The target was a sulfatase-modifying factor enzyme-like domain from an Actinomycetes protein: MLTELVEIPGGSFRMGSTSFYPEEAPIHTVSVAAFAIERHPVSNAQFAEFVAATGYVSVAEQELDPAFAAEPGALVFAPTAGPVDLRDWRQWWRWVPGASWRQPLGPGSTVDDKPDHPVVQVAYPDAAAYARWAGRRLPSEAEWEYAARAGLSTTYTWGDMEKPGGVVMANTWQGAFPYRNDGWSGTSPVGTFPPNGWGLVDMIGNVWEWTTTEFVGHHRLDSSPKACCAPVGPADPGVNQTLKGGSHLCAPEYCHRYRAAARSPQSQDTATSHIGFRCVTGGE

The starting design was a 65-residue minibinder: RELTSSEQYFYAKQFRYLRKNFKGHKNYPKMLKTFKKLIKYFVENDIDDDEALEKFFEMIEEFLQ

Computed backbone of the complex, before any changes:
Amino acid sequence: MLTELVEIPGGSFRMGSTSFYPEEAPIHTVSVAAFAIERHPVSNAQFAEFVAATGYVSVAEQELDPAFAAEPGALVFAPTAGPVDLRDWRQWWRWVPGASWRQPLGPGSTVDDKPDHPVVQVAYPDAAAYARWAGRRLPSEAEWEYAARAGLSTTYTWGDMEKPGGVVMANTWQGAFPYRNDGWSGTSPVGTFPPNGWGLVDMIGNVWEWTTTEFVGHHRLDSSPKACCAPVGPADPGVNQTLKGGSHLCAPEYCHRYRAAARSPQSQDTATSHIGFRCVTGGE
Amino acid sequence: RELTSSEQYFYAKQFRYLRKNFKGHKNYPKMLKTFKKLIKYFVENDIDDDEALEKFFEMIEEFLQ
């Protein structure tokens, strides 16, 4: 069963930010045609229906060259024992042979008890294939940000206070990254946190979400948050897509990317335990 | 030696790039063979990722000439 679509009226908005990270600038006016967007990220149960219907094999599951020393796999977040140098993402990201959307932490893990969590370990082509099968598409960055803002220009999609009334408004890291978290230990069930003004849930936090927009972040791709929550290696030989929304790994002190204007580059072939997606229809 | 976790990720990306862009190219089997030799050399000599990536693209250019 596909996710409920929310109708988004056409309009214009001020996209971007100048108060946080350089890749969010400049603020500029963008016109967005009317479209519809899925109320929540694609869930494990929904992605499982797609795989069952089609036999689709995700990027993380596709064979590598047999002479290559590693089996196919994906990146998995693992908390550290204590404080580490946050400039070295290798401290909390591991390549795990056998990690996939079915076993997001690698062999021995499962999604059987998490049917309504966002699917993760999905690379850009995996998300695009799901969307095509569903008769839908992935959003542009502009469509995504417009829907997330829901008519507001505030710092967060819920207002200017990070925790209004002391309330945590999104699944983000609550504590000392990457070794102590008082929040969710990973993804949360879709809709655990309040909807935005247009009724969309999990636009901020939980999982980063793929968009169709190529990341043309200047010559400073490595000005991304190398230190805080995303794996950033040497220059990617392929095309980077723009991720939006932040994830459960966004730490308030380091990765202030749990805002509509935030953006992160990721190569199309990378799958991680903190990236998912949602679909849209119409527009463009 | 065995690849570290970060080496596994780094070289998986390069392999996927080759497959995506050059599977079906007449020199693809030779590219793979040369790439495997380059990985062994890079690992044995502790070549940094930026230099390794530069040499990866140089290899590709040579096969496309």
């Amino acid at each position: 069963m596909l996710t409920e679509l929310v109708e988004i009226p056409g309009g214009s908005f001020r996209m971007g930010s100048t108060s946080f990270y350089p890749e969010e600038a400049p603020i500029h006016t963008v016109s967005v045609a009317a479209f519809a967007i899925e109320r929540h990220p694609v869930s494990n149960a929904q992605f499982a229906e797609f795989v069952a219907a089609t036999g689709y094999v995700s990027v993380a599951e596709q064979e590598l060259d047999p002479a290559f020393a590693a089996e196919p796999g994906a990146l998995v977040f693992a908390p550290t024992a204590g404080p580490v140098d946050l400039r070295d993402w290798r401290q909390w990201w591991r390549w795990v042979p056998g990690a996939s959307w079915r076993q997001p932490l690698g062999p021995g893990s499962t999604v059987d008890d998490k049917p309504d969590h966002p699917v993760v370990q999905v690379a850009y082509p995996d998300a695009a294939a799901y969307a095509r099968w569903a008769g839908r598409r992935l959003p542009s960055e502009a469509e995504w940000e417009y829907a997330a803002r829901a008519g507001l220009s505030t710092t967060y999609t819920w207002g200017d206070m990070e925790k209004p009334g002391g309330v945590v408004m999104a699944n983000t890291w609550q504590g000392a990254f990457p070794y102590r978290n008082d929040g969710w230990s990973g993804t949360s069930p879709v809709g655990t946190f309040p909807p935005n003004g247009w009724g969309l849930v999990d636009m901020i936090g939980n999982v980063w979400e793929w968009t169709t927009t190529e990341f043309v972040g200047h010559h400073r791709l490595d000005s991304s948050p190398k230190a805080c929550c995303a794996p950033v290696g040497p220059a990617d030989p392929g095309v980077n897509q723009t991720l939006k929304g932040g994830s459960h790994l966004c730490a308030p002190e380091y990765c202030h990317r749990y805002r509509a204007a935030a953006r992160s580059p990721q190569s199309q072939d990378t799958a991680t335990s903190h990236i998912g997606f949602r679909c849209v229809t119409g527009g463009e | 030696r065995e690849l570290t976790s970060s080496e596994q990720y780094f070289y998986a990306k390069q392999f996927r790039y080759l497959r995506k862009n050059f599977k079906g190219h007449k020199n693809y089997p030779k590219m793979l063979k040369t790439f495997k030799k380059l990985i062994k050399y890079f690992v044995e000599n502790d070549i940094d990722d930026d230099e390794a990536l530069e040499k990866f693209f140089e290899m590709i250019e040579e096969f496309l000439q």

The site combined the target's strand residues L75 and W95, helical residues W89 and R90, and loops around L64, P234 and D269. The binder laid its first helix across this surface, with its second and third helices touching the edges. All structures and binding effects described here were computed, not measured. Each mutant was built on the best design so far, the incumbent, and compared with it.

The L32Y mutant was predicted to bind more weakly than the incumbent. In the binder's second helix, L32 had only grazed the target's D65, whereas tyrosine packed against it and formed a hydrogen bond. These added contacts did not explain the loss.

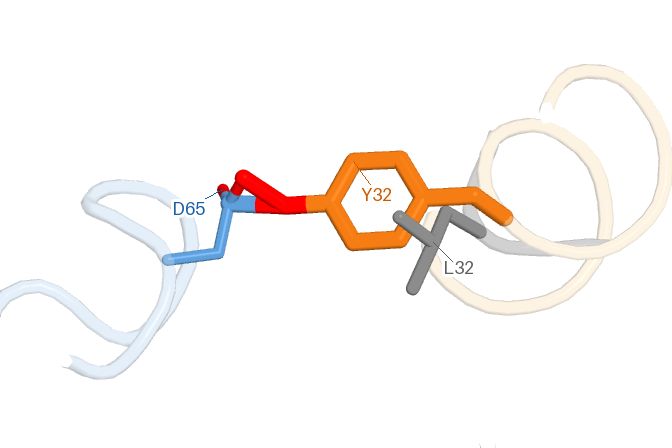
The L32Y edit beside the target's D65, with the old side chain in gray, the new one in orange and target residues in blue, as in all close-ups. Throughout, dashed lines are the polar contacts of just the one model drawn; some don't hold up in repeat predictions, and the text doesn't count them.

The mutant carrying Y9E and L32D was expected to associate far less readily, and it had no reliable modelled pose. Y9, in the first helix, had packed against the target's L75, W89, W95 and T270 and hydrogen-bonded to T270. Glutamate would put a charge among these largely nonpolar neighbors, while aspartate at 32 might repel the target's D65. Either could have been responsible.

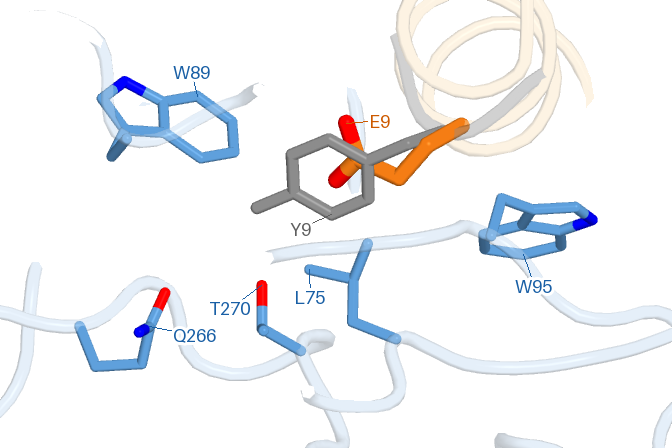
The Y9E edit with the target's L75, W89, W95, Q266 and T270.

When R19H and L53V were introduced, the predicted complex was much weaker, and its geometry was uncertain. R19 had reached from the first helix to the backbone of the target's E63, and L53, in the third helix, had rested on the target's A235 and P237. Both replacements were shorter and may have fallen short of those partners.

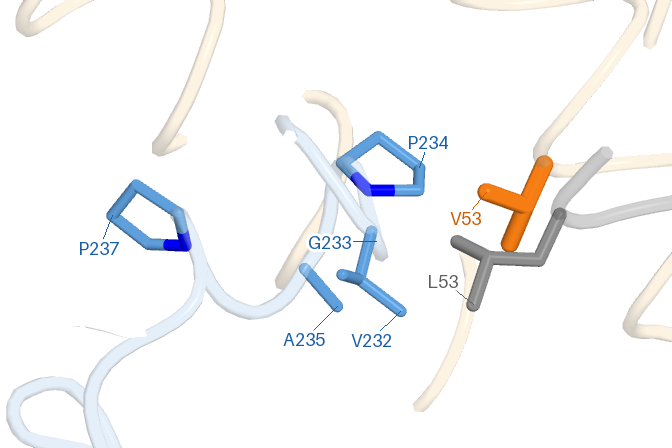
The L53V edit with the target's V232, G233, P234, A235 and P237.

In the A12E mutant, the binder's computed hold was far weaker, with no dependable placement on the target. A12, midway along the first helix, had lain against the target's W95. A larger, charged side chain probably could not be buried there without losing the water that stabilized it.

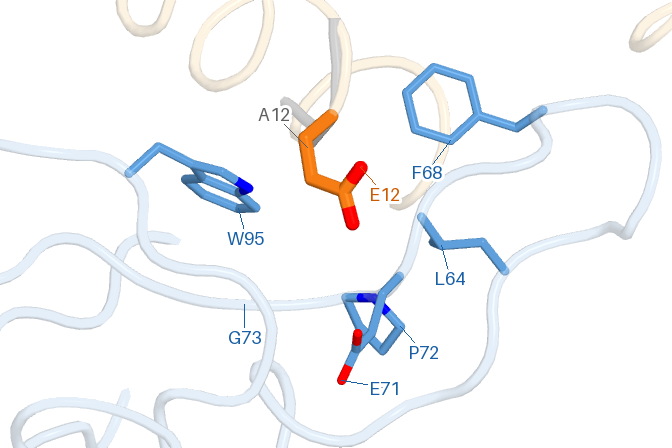
The A12E edit with the target's L64, F68, E71, P72, G73 and W95.

With K20R, predicted affinity increased. Near the end of the first helix, lysine had scarcely reached the target's Q268. Arginine packed against it, hydrogen-bonded to it and formed a salt bridge with the target's D269, while the binder's K13 lost its own bridge to D269. The broad guanidinium group seemed well suited to engaging an amide and a carboxylate together. This mutant became the incumbent.

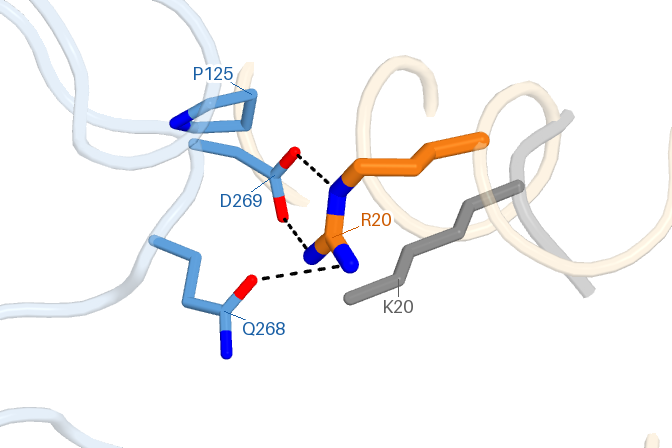
The K20R edit with the target's P125, Q268 and D269.

The pair Q8M and F15Y, both in the first helix, was judged probably tighter than the incumbent. Methionine gave up glutamine's hydrogen bond to the target's W95 but kept the packing, a natural role for a flexible, nonpolar side chain. Tyrosine retained phenylalanine's contacts with the target's L64 and D65, though not F68, and the binder's S5 gained packing on the target's R94 and W95. Neither edit could be credited alone, and both were carried forward.

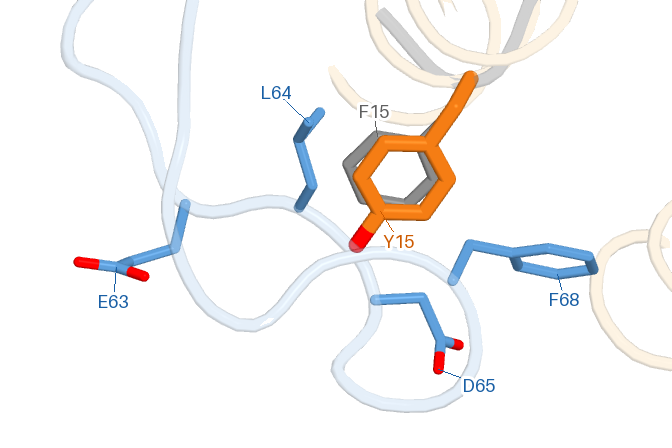
The F15Y edit with the target's E63, L64, D65 and F68.

The A12V mutant was predicted to bind on a par with the incumbent, which was retained. Valine stayed on the target's W95 and exchanged alanine's contact with L64 for one with F68. Position 12 apparently had room for a little nonpolar bulk, though not for glutamate.

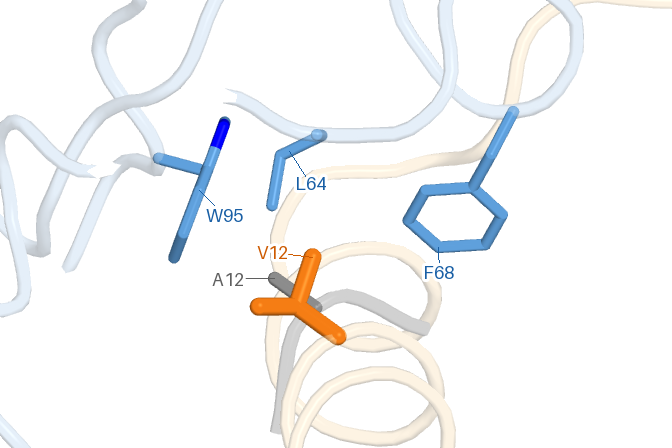
The A12V edit with the target's L64, F68 and W95.

The mutant combining Y9F and I39L was expected to associate less readily. Phenylalanine still packed on the target's L75 and T270 but, lacking a hydroxyl, lost tyrosine's hydrogen bonds to Q266 and T270. In the second helix, leucine touched the target's F68 as isoleucine had. The missing bonds were the more visible change, although the pairing left the cause open.

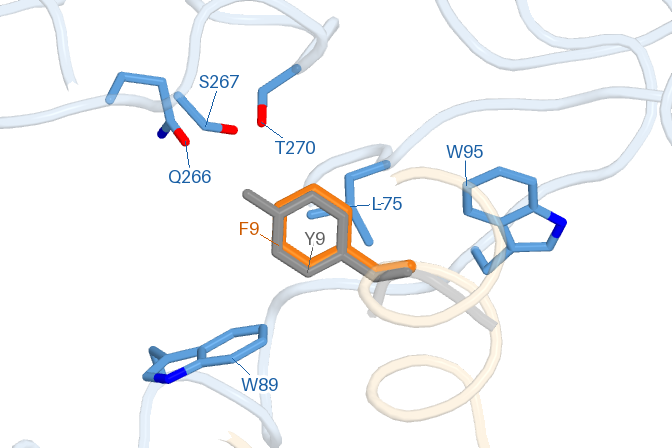
The Y9F edit, made alongside I39L, with the target's L75, W89, W95, Q266, S267 and T270.

When Y9F was introduced with K36R, the modelled complex was about as tight as before, and the incumbent stayed. Position 9 lost the same hydrogen bonds. Arginine at 36, in the second helix, preserved lysine's salt bridge to the target's D65 and shifted its packing from F68 to A67.

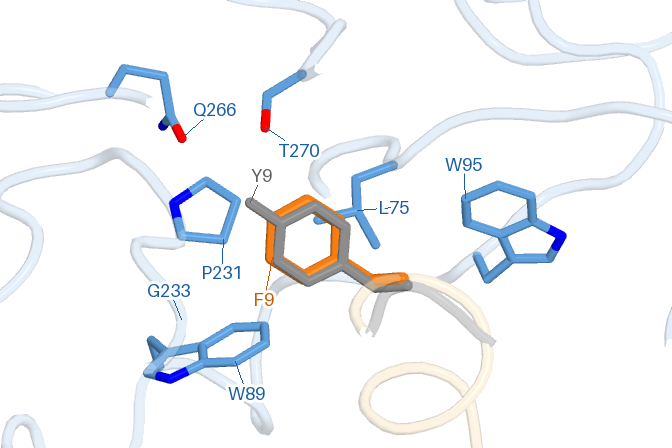
The Y9F edit, made alongside K36R, with the target's L75, W89, W95, P231, G233, Q266 and T270.

With Y9F alone, the binder's predicted hold was weaker. The ring kept its packing and added the target's W89, but again could not hydrogen-bond to Q266 or T270. This isolated edit suggested that the hydroxyl was useful. K36R may have offset its loss in the previous mutant, though the contacts did not show how.

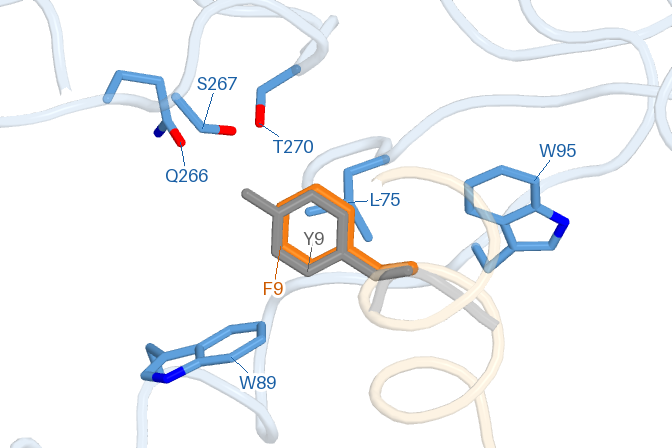
The Y9F edit alone, with the target's L75, W89, W95, Q266, S267 and T270.

With K13M and Q14M together, computed affinity rose. In the first helix, K13 had been left packing only on the target's S267, whereas methionine reached W95, P234, D269 and T270. Position 14 went from no lasting contact to a faint one with the target's P234, and the binder's Y9 gained a hydrogen bond to the backbone of the target's G233. Replacing a lysine that no longer had a salt bridge with a well-packed nonpolar chain was a plausible cause, but the edits were not separated. Both entered the incumbent.

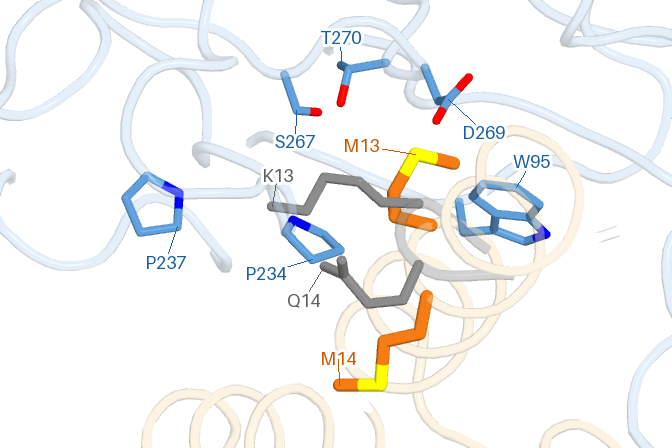
The K13M and Q14M edits with the target's W95, P234, P237, S267, D269 and T270.

R20L was judged likely to make a far looser complex. Arginine had packed on the target's Q268 and D269 and formed a salt bridge with D269, but leucine touched only P125. Since lysine had also fared worse than arginine, this position appeared to need both a positive charge and the reach and shape to deliver it.

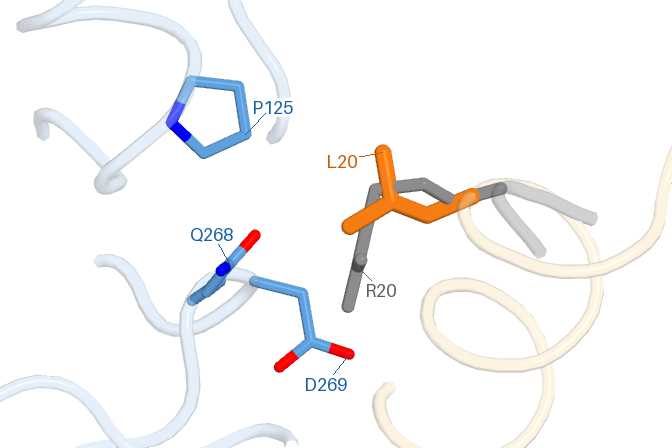
The R20L edit with the target's P125, Q268 and D269.

The mutant with Y15R and F57Y was predicted to bind much more weakly. Y15 had covered the target's L64, D65 and F68, of which arginine kept only F68. In the third helix, F57 had packed on the target's P234 and A235, whereas tyrosine hydrogen-bonded to the A235 backbone and packed on P237. Losing the aromatic ring at 15 may have been costly, but the shift at 57 could also have contributed.

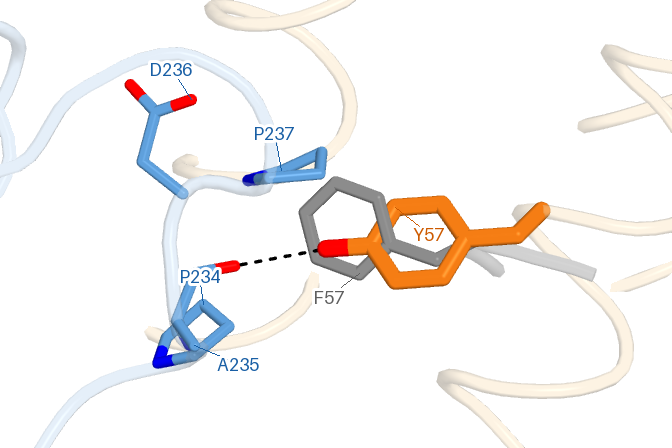
The F57Y edit with the target's P234, A235, D236 and P237.

The mutant bearing R19K and I39L was expected to associate about as readily as the incumbent. R19 had hydrogen-bonded to the target's Q62 and the backbone of E63, while lysine merely brushed E63. Leucine at 39 restored a contact with the target's F68 that isoleucine had by then lost. Neither edit was kept.

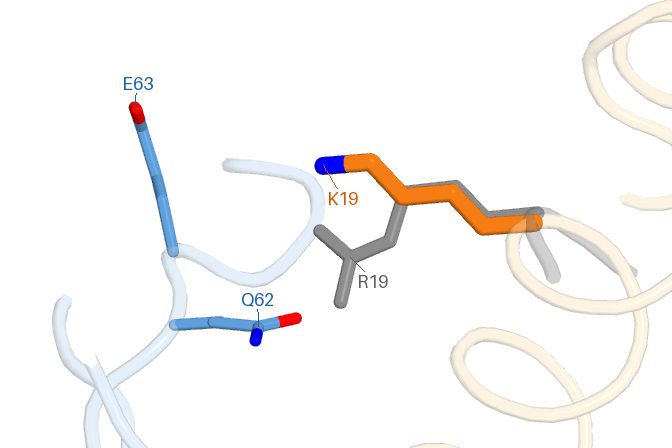
The R19K edit, made alongside I39L, with the target's Q62 and E63.

When R19K was introduced alone, the predicted complex was again essentially as tight as the incumbent's. Lysine made only glancing contact with the target's Q62 and E63, so I39L had evidently not been masking a penalty. Arginine's hydrogen bonds may have been worth little more than the bonds to water they replaced.

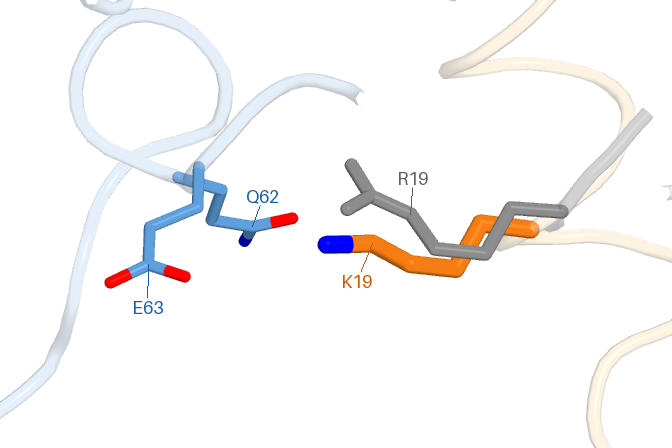
The R19K edit alone, with the target's Q62 and E63.

In the R19V mutant, the binder's computed hold was about the same, and the incumbent stood. Valine made no persistent contact with the target, while the binder's R16 gained hydrogen bonds to the backbone of the target's V59 and A60. This tolerance cast suspicion on L53V in the earlier R19H and L53V pair, although a problem specific to histidine remained possible.

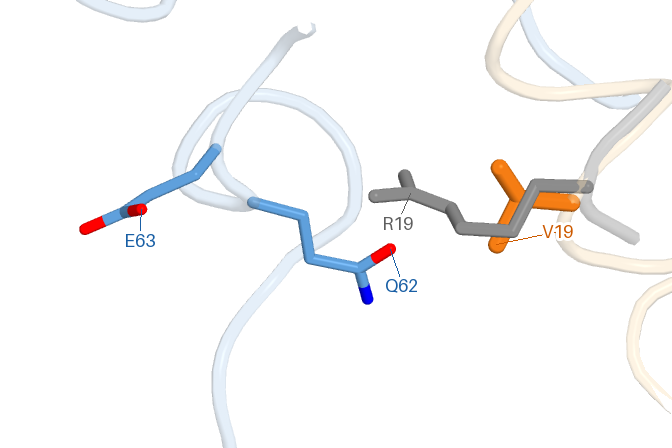
The R19V edit with the target's Q62 and E63.

The best design carried Q8M, K13M, Q14M, F15Y and K20R. It had a confidently modelled interface and was predicted to bind far better than the starting design.

Its sequence was: RELTSSEMYFYAMMYRYLRRNFKGHKNYPKMLKTFKKLIKYFVENDIDDDEALEKFFEMIEEFLQ

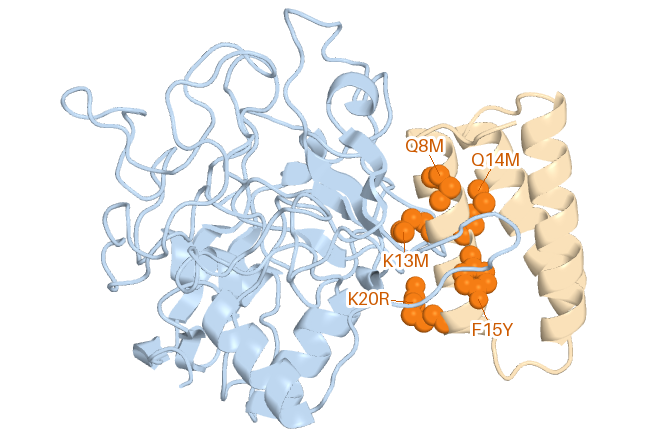
The final complex, with the target in pale blue, the binder in pale orange and the side chains that differed from the start as orange spheres.

The predictions favored a binder whose first helix covered the target's W95 and nearby loops with mostly nonpolar side chains. Position 9 did best with tyrosine, offering a ring to the target's L75 and a hydroxyl to T270. Position 12 suited a small nonpolar residue, either alanine or valine. Methionines at 8 and 13 against the target's W95, and tyrosine at 15 against its L64, D65 and F68, belonged to favorable pairs of edits, so their individual worth remained uncertain.

Around this core, the predictions most clearly favored arginine at 20, facing the target's Q268 and D269. The binder's R16 lay against the target's V59, L64 and D269, K36 and D49 formed salt bridges with the target's D65 and R90, and L53 and F57 rested on its P234 loop, though none of these was edited alone. Position 19 accepted arginine, lysine or valine. The changes to avoid were glutamate at 12, leucine at 20, tyrosine at 32 and loss of the hydroxyl at 9, with an acid at 9 or 32, arginine at 15, histidine at 19, valine at 53 and tyrosine at 57 suspect from paired edits.